# Side-chain substitutions in a minibinder against a Fis family regulator

The surface covered by the binder was a mostly helical patch on a Fis family transcriptional regulator from Caballeronia. Leucine, valine and tyrosine side chains gave it a nonpolar middle, with charged residues and a short loop at its margins. The binder was a 69-residue miniprotein with two helices. All structures and outcomes below are predictions, with no experimental measurements behind them.

Target sequence: MPECAAREISLVNHLSFAACRSGAGSAYLFNELIRLVYLSFYVQDAGFGDTDLMIYASVEAAVERSLERAESGRAWMLDAEDLPLFEAVLRESDRQLAHAPRHVHIGARERLERFATSGRASPLRATKLGRRL

Starting binder sequence: MSKEEQKKEVEEDFKDDLEILINRIIRIIKGYKKSKDKNIKKYISQLGNTFDLIGALFLAFKELMKELD

Modelled complex:
């Protein structure tokens, strides 16, 4: 990954988390969080990373809970108990941006785009890595 | 590292991060000017999303500087 592109991606990821941690989140910032989770998962499925699969499942569930509350008129905020899970995914994503080839990140984006048009509920179960969940 | 040196590092990181987000705004505006479709709702949305990121940056900066006081 080109260093300047990697810096912008990492910045967006960390700012999205910081805002959603502090109650300054939005629909866009939560969307960036779920994109972080799925892209990091796809990069790991391609052979780059060793984050516990249950962490990816737990973070997905955490975003879904927070979105349901926000849509009911409550704050756009993550639960404090879930924060370490997001921190683990952020660390994995930063390692992947530093070490995985550009074509792997491009492939992950393409997989996410196909998932977004597929009507499936979660990409975690559609991959060989996710079937072990 | 002294407290003064830590504050300078936080300020330099903030400057660098803000430049990244400002350049993102510039890219969005240039994309709008080149677009034949002129879909203003799309570009307003992209700018609003970037402003959300800028807001998050200022919040993080204020928290870090307060911790160093």
């Amino acid at each position: 990954m080109p260093e300047c592109a990697a810096r912008e991606i990492s910045l967006v990821n960390h700012l999205s988390f910081a805002a959603c941690r502090s109650g300054a989140g939005s629909a866009y910032l939560f969307n960036e969080l779920i994109r972080l989770v799925y892209l990091s998962f796809y990069v790991q499925d391609a052979g780059f990373g060793d984050t516990d699969l249950m962490i990816y499942a737990s973070v997905e569930a955490a975003v879904e809970r927070s979105l349901e509350r926000a849509e009911s008129g409550r704050a756009w905020m993550l639960d404090a108990e879930d924060l370490p899970l997001f921190e683990a995914v952020l660390r994995e994503s930063d390692r992947q941006l530093a070490h995985a080839p550009r074509h792997v990140h491009i492939g992950a984006r393409e997989r996410l785009e196909r998932f977004a048009t597929s009507g499936r509920a979660s990409p975690l179960r559609a991959t060989k890595l996710g079937r072990r969940l | 590292m002294s407290k003064e040196e830590q504050k300078k590092e936080v300020e330099e990181d903030f400057k660098d991060d803000l430049e990244i987000l400002i350049n993102r705004i510039i890219r969005i505006i240039k994309g709008y000017k080149k677009s034949k479709d002129k879909n203003i709702k799309k570009y307003i949305s992209q700018l609003g999303n970037t402003f959300d990121l800028i807001g998050a940056l200022f919040l993080a900066f204020k928290e870090l500087m307060k911790e160093l006081d």

In the starting model, the binder's first helix set Asp17, Ile20 and Leu21 against target Leu11, while its Arg24 and Arg27 formed salt bridges with target Glu8. From the second helix, Leu53, Ala56 and Leu57 surrounded target Leu15, Asn49 met target Tyr28, and Asp52 hydrogen-bonded to target Ser26.

Each variant was compared with the parent sequence, meaning the best design up to that point. All substitutions were in the binder.

## p.Asn49His and p.Ala56Glu

Combining p.Asn49His with p.Ala56Glu was predicted to be very harmful. His49 kept the contact with target Tyr28, but Glu56 left target Leu15 for Ala19. Binder Asp52 lost its hold on target Ser26 and Leu29, and Leu53 lost target Tyr28. A long, charged side chain may have fitted poorly in alanine's nonpolar site, although the two effects could not be separated.

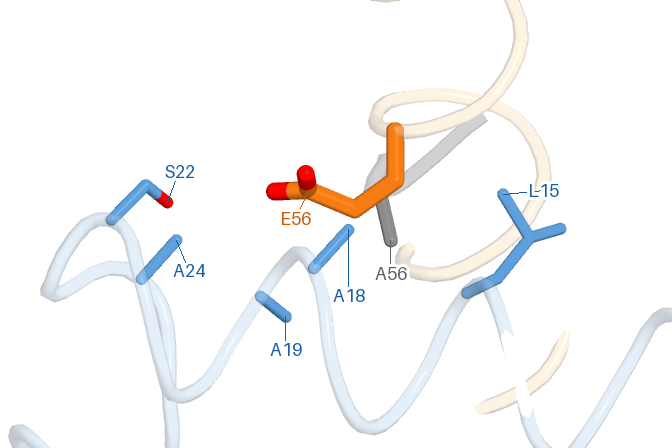
The p.Ala56Glu substitution near target Leu15 and Ala19, with the old side chain in gray, the new one in orange and target residues in blue. In every panel, a dashed line is a polar contact in that particular model; some don't hold up in repeat predictions, and the text doesn't count them.

## p.Leu21Ala

With p.Leu21Ala, predicted affinity was much lower. Leucine had reached from the first helix to target Leu11, whereas alanine made no lasting contact. Shortening the side chain probably left a gap in the hydrophobic packing.

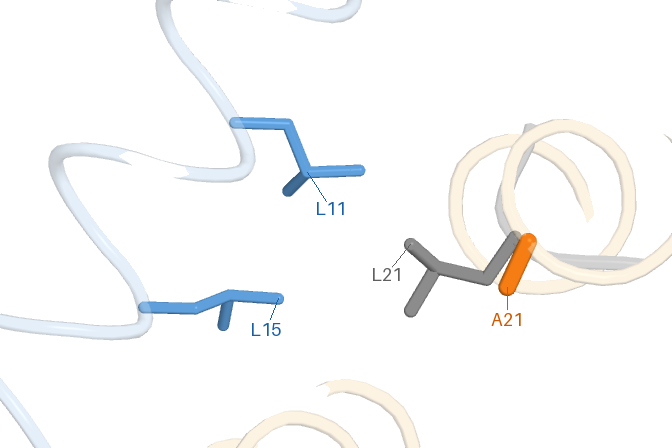
The p.Leu21Ala substitution beside target Leu11 and Leu15.

## p.Ile20Met and p.Ser45Gln

The pair p.Ile20Met and p.Ser45Gln was predicted to be harmless. Methionine lay against target Arg7, Glu8 and Leu11 as isoleucine had, suggesting that a flexible nonpolar chain could do the same job. Neither residue at binder position 45 engaged the target. The parent sequence was kept.

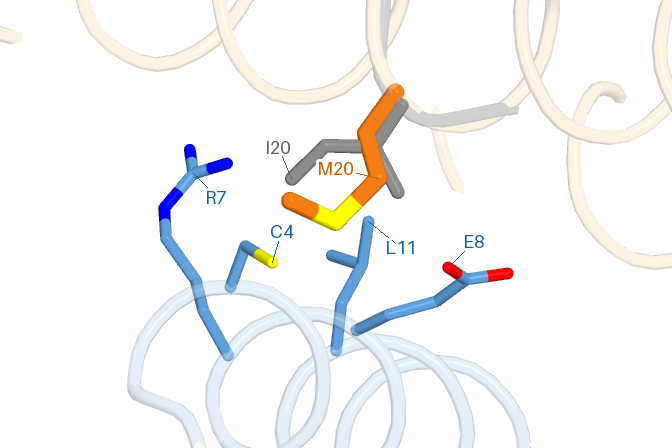
The p.Ile20Met substitution with target Arg7, Glu8 and Leu11.

## p.Asn49Ser

The calculation was essentially indifferent to p.Asn49Ser. Serine preserved the contact with target Tyr28 and added a hydrogen bond to target Glu32. Binder Arg24 gained packing against target Glu8 and Val12, while Leu53 exchanged target Tyr28 for Ser16. The additions brought no net benefit, and the variant was not adopted.

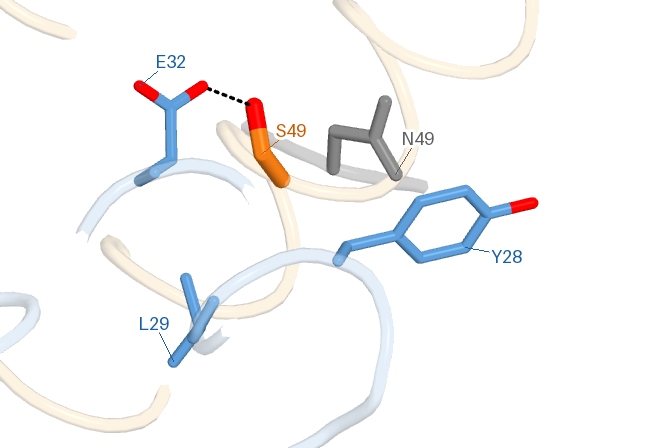
The p.Asn49Ser substitution near target Tyr28, Leu29 and Glu32.

## p.Leu53Asp

The modelled interface deteriorated with p.Leu53Asp. Leucine had nestled among target Val12, Leu15, Tyr28 and Leu29. In the variant, the binder took a different pose, and aspartate formed a salt bridge with target Arg120. Burying a carboxylate among nonpolar groups is costly, which could explain the move.

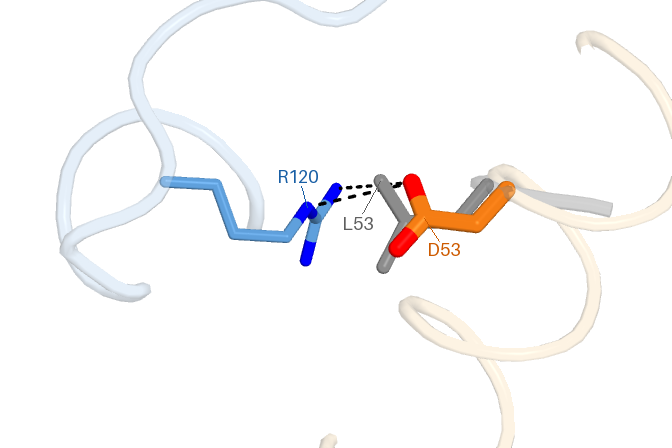
The p.Leu53Asp substitution with target Arg120, showing the old binder superimposed on the new pose.

## p.Arg27Met

Predicted affinity hardly changed with p.Arg27Met. The salt bridge to target Glu8 disappeared, and methionine found no stable partner. Binder Arg24 also paired with that glutamate, so the second bridge may have been redundant. The parent sequence remained in place.

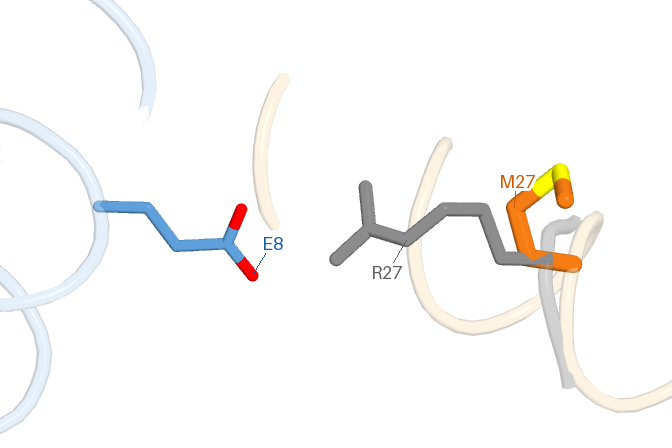
The p.Arg27Met substitution opposite target Glu8.

## p.Ala56Ser

The substitution p.Ala56Ser was disfavored by the calculation. Serine still touched target Leu15 and added a hydrogen bond to its backbone, but binder Asp52 lost both target Ser26 and Leu29. Even an added hydroxyl seemed enough to disturb the fit of the second helix.

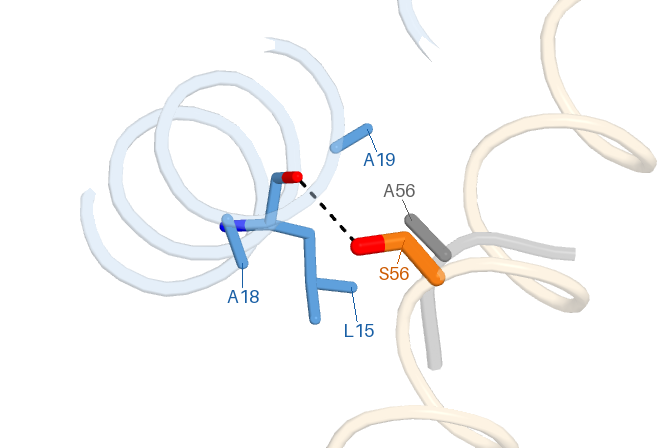
The p.Ala56Ser substitution beside target Leu15, Ala18 and Ala19.

## p.Asp52Leu and p.Leu53Ala

Together, p.Asp52Leu and p.Leu53Ala were strongly disfavored. The binder could no longer be placed reliably, so no new contacts could be assigned. Leucine lacked a group to hydrogen-bond with target Ser26, and alanine was too short to fill the space around target Val12, Leu15, Tyr28 and Leu29. Either change might have been responsible.

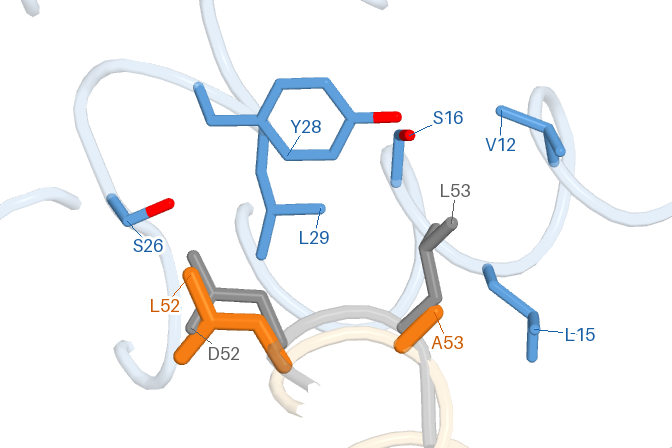
The p.Asp52Leu and p.Leu53Ala variant superimposed on the earlier design's pose, with target Val12, Leu15, Ser26, Tyr28 and Leu29.

## p.Ile20Leu and p.Leu21Lys

Predicted affinity was far lower for p.Ile20Leu with p.Leu21Lys, and the model settled on no trustworthy arrangement of the complex. Both original residues had covered target Leu11. Given the cost of alanine at binder position 21, losing that leucine to a charged lysine was the likelier cause, but a contribution from Leu20 could not be excluded.

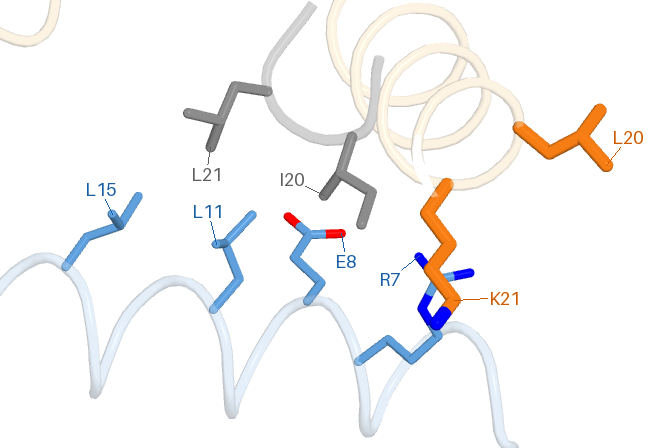
The p.Ile20Leu and p.Leu21Lys variant superimposed on the earlier design's pose, with target Arg7, Glu8, Leu11 and Leu15.

## p.Asn49Ile and p.Leu57Trp

Introducing p.Asn49Ile and p.Leu57Trp left the modelled interface about as good as before. Isoleucine touched target Tyr28 and also Glu32, tryptophan took over leucine's contact with target Leu15, and binder Leu53 lost target Tyr28. Position 57 apparently had room for a larger nonpolar group. Neither substitution was carried forward.

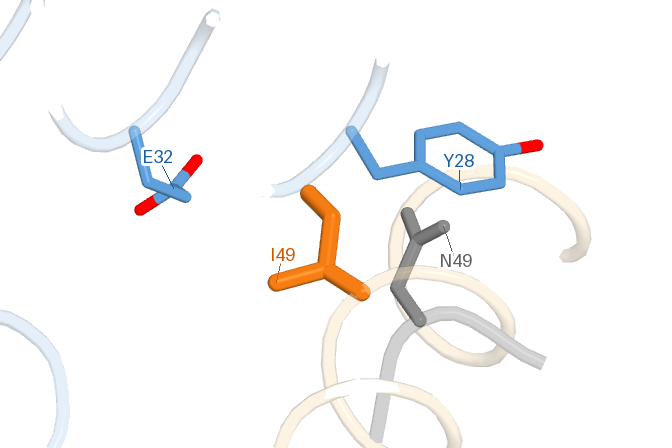
The p.Asn49Ile substitution beside target Tyr28 and Glu32.

## p.Ile20Tyr and p.Arg24Leu

The variant carrying p.Ile20Tyr and p.Arg24Leu had lower predicted affinity. Tyrosine retained target Glu8 and Leu11 but not Arg7. Both binder salt bridges to target Glu8 vanished, Leu21 left target Leu11, and Leu53 left target Leu29. Farther along, binder Leu59 reached target Ser22, and Glu63 bonded to target Arg21 and Ser22. These gains apparently did not offset the loosening of the first helix, which could not be attributed to one substitution.

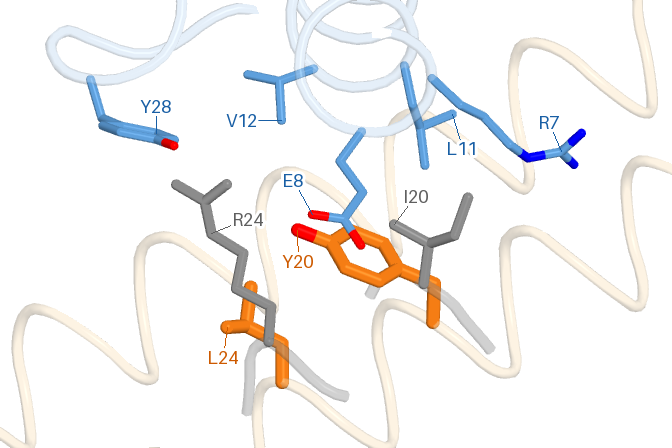
The p.Ile20Tyr and p.Arg24Leu substitutions near target Arg7, Glu8, Leu11 and Val12.

## p.Leu53Tyr

The calculation disfavored p.Leu53Tyr. Tyrosine stayed against target Val12, Leu15 and Leu29 and hydrogen-bonded to target Ser16 and Tyr28, while binder Arg24 added packing against target Glu8. However, neighboring binder Asp52 lost target Ser26 and Leu29. The ring may have been too bulky for a space that suited leucine, despite its new hydrogen bonds.

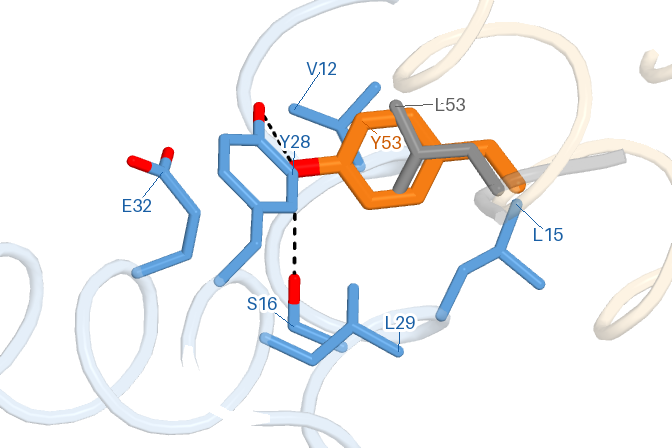
The p.Leu53Tyr substitution among target Val12, Leu15, Ser16, Tyr28 and Leu29.

## p.Ile20Thr and p.Ala56Tyr

With p.Ile20Thr and p.Ala56Tyr, the modelled interface deteriorated sharply. The binder shifted to another pose, in which Thr20 touched target Glu8 and Leu11 but missed Arg7, and Tyr56 spread across target Leu15, Ala18, Ala19 and Ala24. Crowding at binder position 56 would agree with the serine and glutamate results, though the more polar Thr20 may also have mattered.

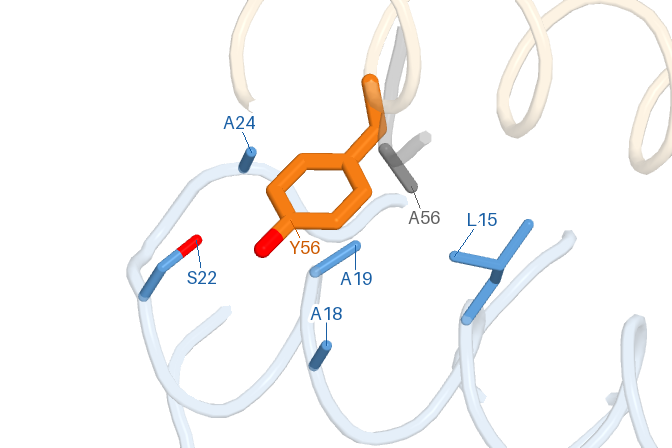
The p.Ala56Tyr substitution with target Leu15, Ala18, Ala19 and Ala24.

## p.Asp52Gln

The substitution p.Asp52Gln was predicted to be helpful. Glutamine preserved the hydrogen bond to target Ser26 and rested against target Tyr28 instead of Leu29, which binder Leu53 also ceased to touch. A longer, neutral amide may have reached the loop at a lower cost in shed water than a carboxylate. This variant became the parent sequence.

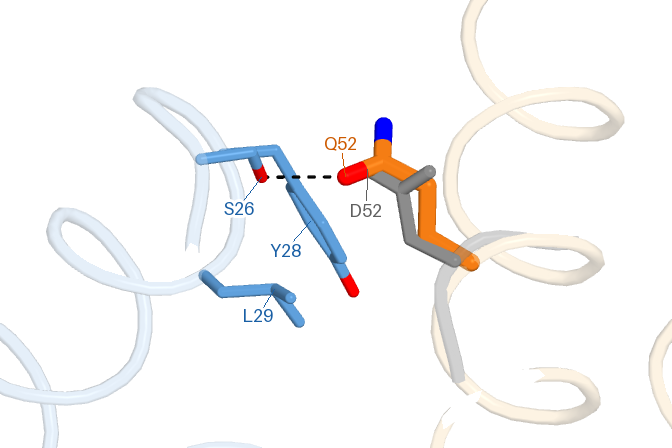
The p.Asp52Gln substitution near target Ser26, Tyr28 and Leu29.

## p.Ile26Lys

Against the new parent sequence, p.Ile26Lys was predicted to be harmless. Neither side chain at this first-helix position made steady contact with the target, which probably explained why the added charge mattered so little. Isoleucine was retained.

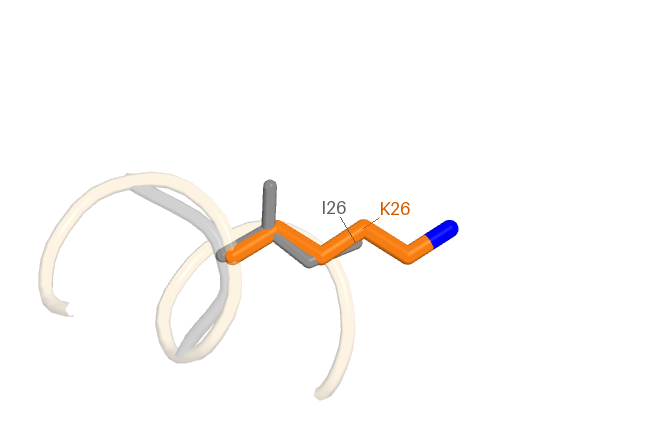
The p.Ile26Lys substitution, with no target residue close enough to be drawn.

## p.Gly55Ala

Predicted affinity stayed about level with p.Gly55Ala. Alanine generally stabilizes a helix better than glycine, but neither residue engaged the target from this second-helix site. The substitution was set aside.

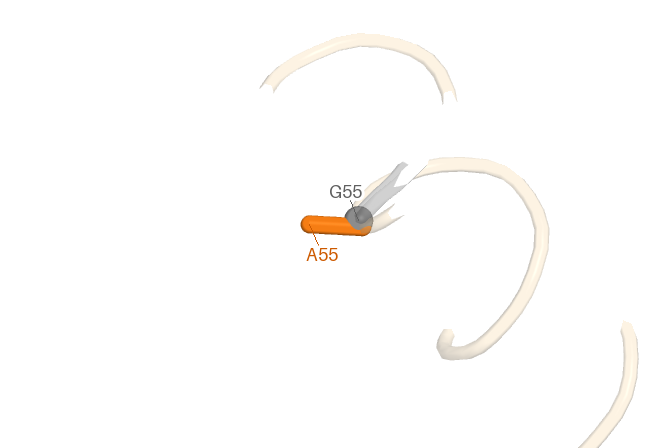
The p.Gly55Ala substitution, with no target residue near enough to show.

## p.Ser45Gln

On its own, p.Ser45Gln was neither favored nor disfavored. As in the earlier pairing with p.Ile20Met, this second-helix position stayed clear of the target, and the parent sequence was unchanged.

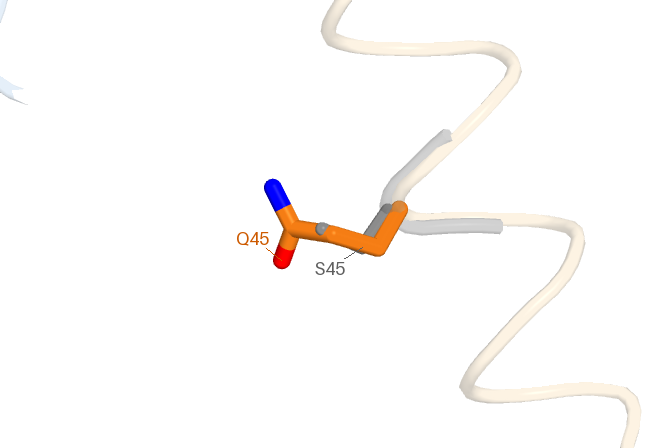
The p.Ser45Gln substitution, too far from the target for any of its residues to appear.

## p.Asp17Asn and p.Ala60Val

The modelled interface improved with p.Asp17Asn and p.Ala60Val. Asparagine kept aspartate's contact with target Leu11 without the charge. Valine grazed target Leu15 and Ala18, where alanine had made no steady contact, and binder Glu63 gained a salt bridge to target Arg21 and a hydrogen bond to Ser22. Less charge beside a leucine and closer seating of the second helix were both plausible benefits, but neither substitution was tested alone. Both joined Gln52 in the parent sequence.

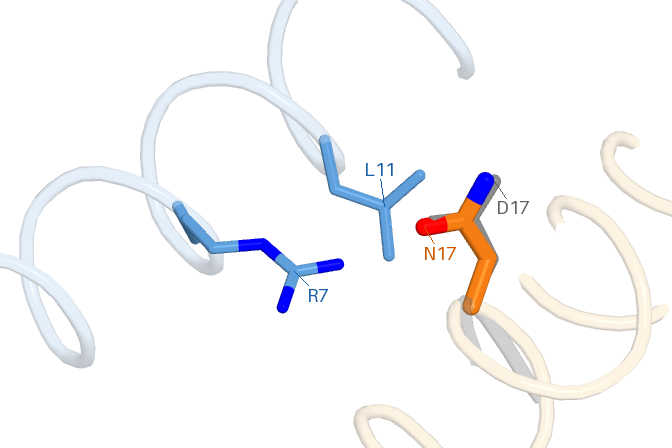
The p.Asp17Asn substitution beside target Arg7 and Leu11.

## p.Lys66Glu and p.Asp69Ser

The combination of p.Lys66Glu and p.Asp69Ser made little difference to predicted affinity. These positions, late in the second helix and in the terminal tail, had no persistent target contacts before or after. The substitutions were not retained.

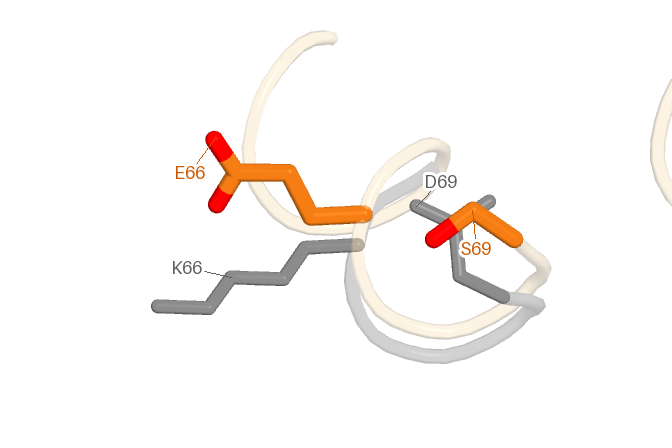
The p.Lys66Glu and p.Asp69Ser substitutions, with no target residue within drawing range.

## The resulting design

The best design carried p.Asp17Asn, p.Asp52Gln and p.Ala60Val. It had higher predicted affinity than the starting binder, and its interface was modelled with confidence.

Final binder sequence: MSKEEQKKEVEEDFKDNLEILINRIIRIIKGYKKSKDKNIKKYISQLGNTFQLIGALFLVFKELMKELD

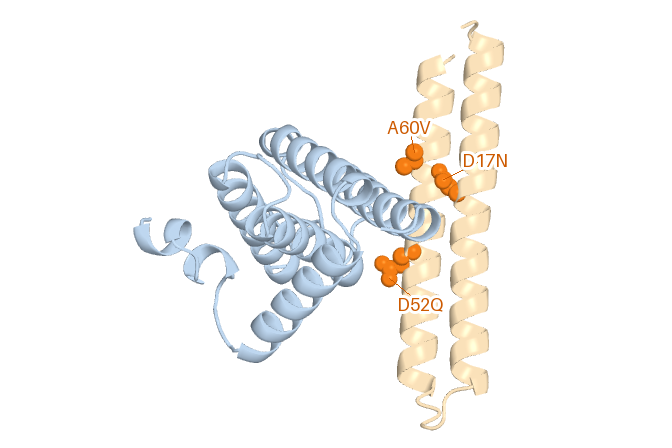
The whole final complex, with the target in pale blue, the binder in pale orange and side chains differing from the start as orange spheres.

## What the predictions favored at this surface

The predictions favored well-fitted nonpolar side chains over target Leu11, Val12 and Leu15. Binder positions 21 and 53 were best served by leucine, and position 56 by alanine. Shortening Leu21, placing a charge or an aromatic ring at 53, and enlarging Ala56 were the changes to avoid, even when they supplied new polar bonds. In paired substitutions, position 20 accepted methionine and position 57 tryptophan, while position 49 tolerated serine alone or isoleucine in a pair.

At the margins, the calculation preferred neutral glutamine at binder position 52, still bonded to target Ser26. It also favored Asn17 and Val60 together, in a design where binder Leu59 met target Ser22 and Glu63 bonded to target Arg21 and Ser22. Binder Arg27 was dispensable, but keeping Arg24 opposite target Glu8 appeared prudent, although its role was never isolated. Substitutions away from the interface offered no predicted gain.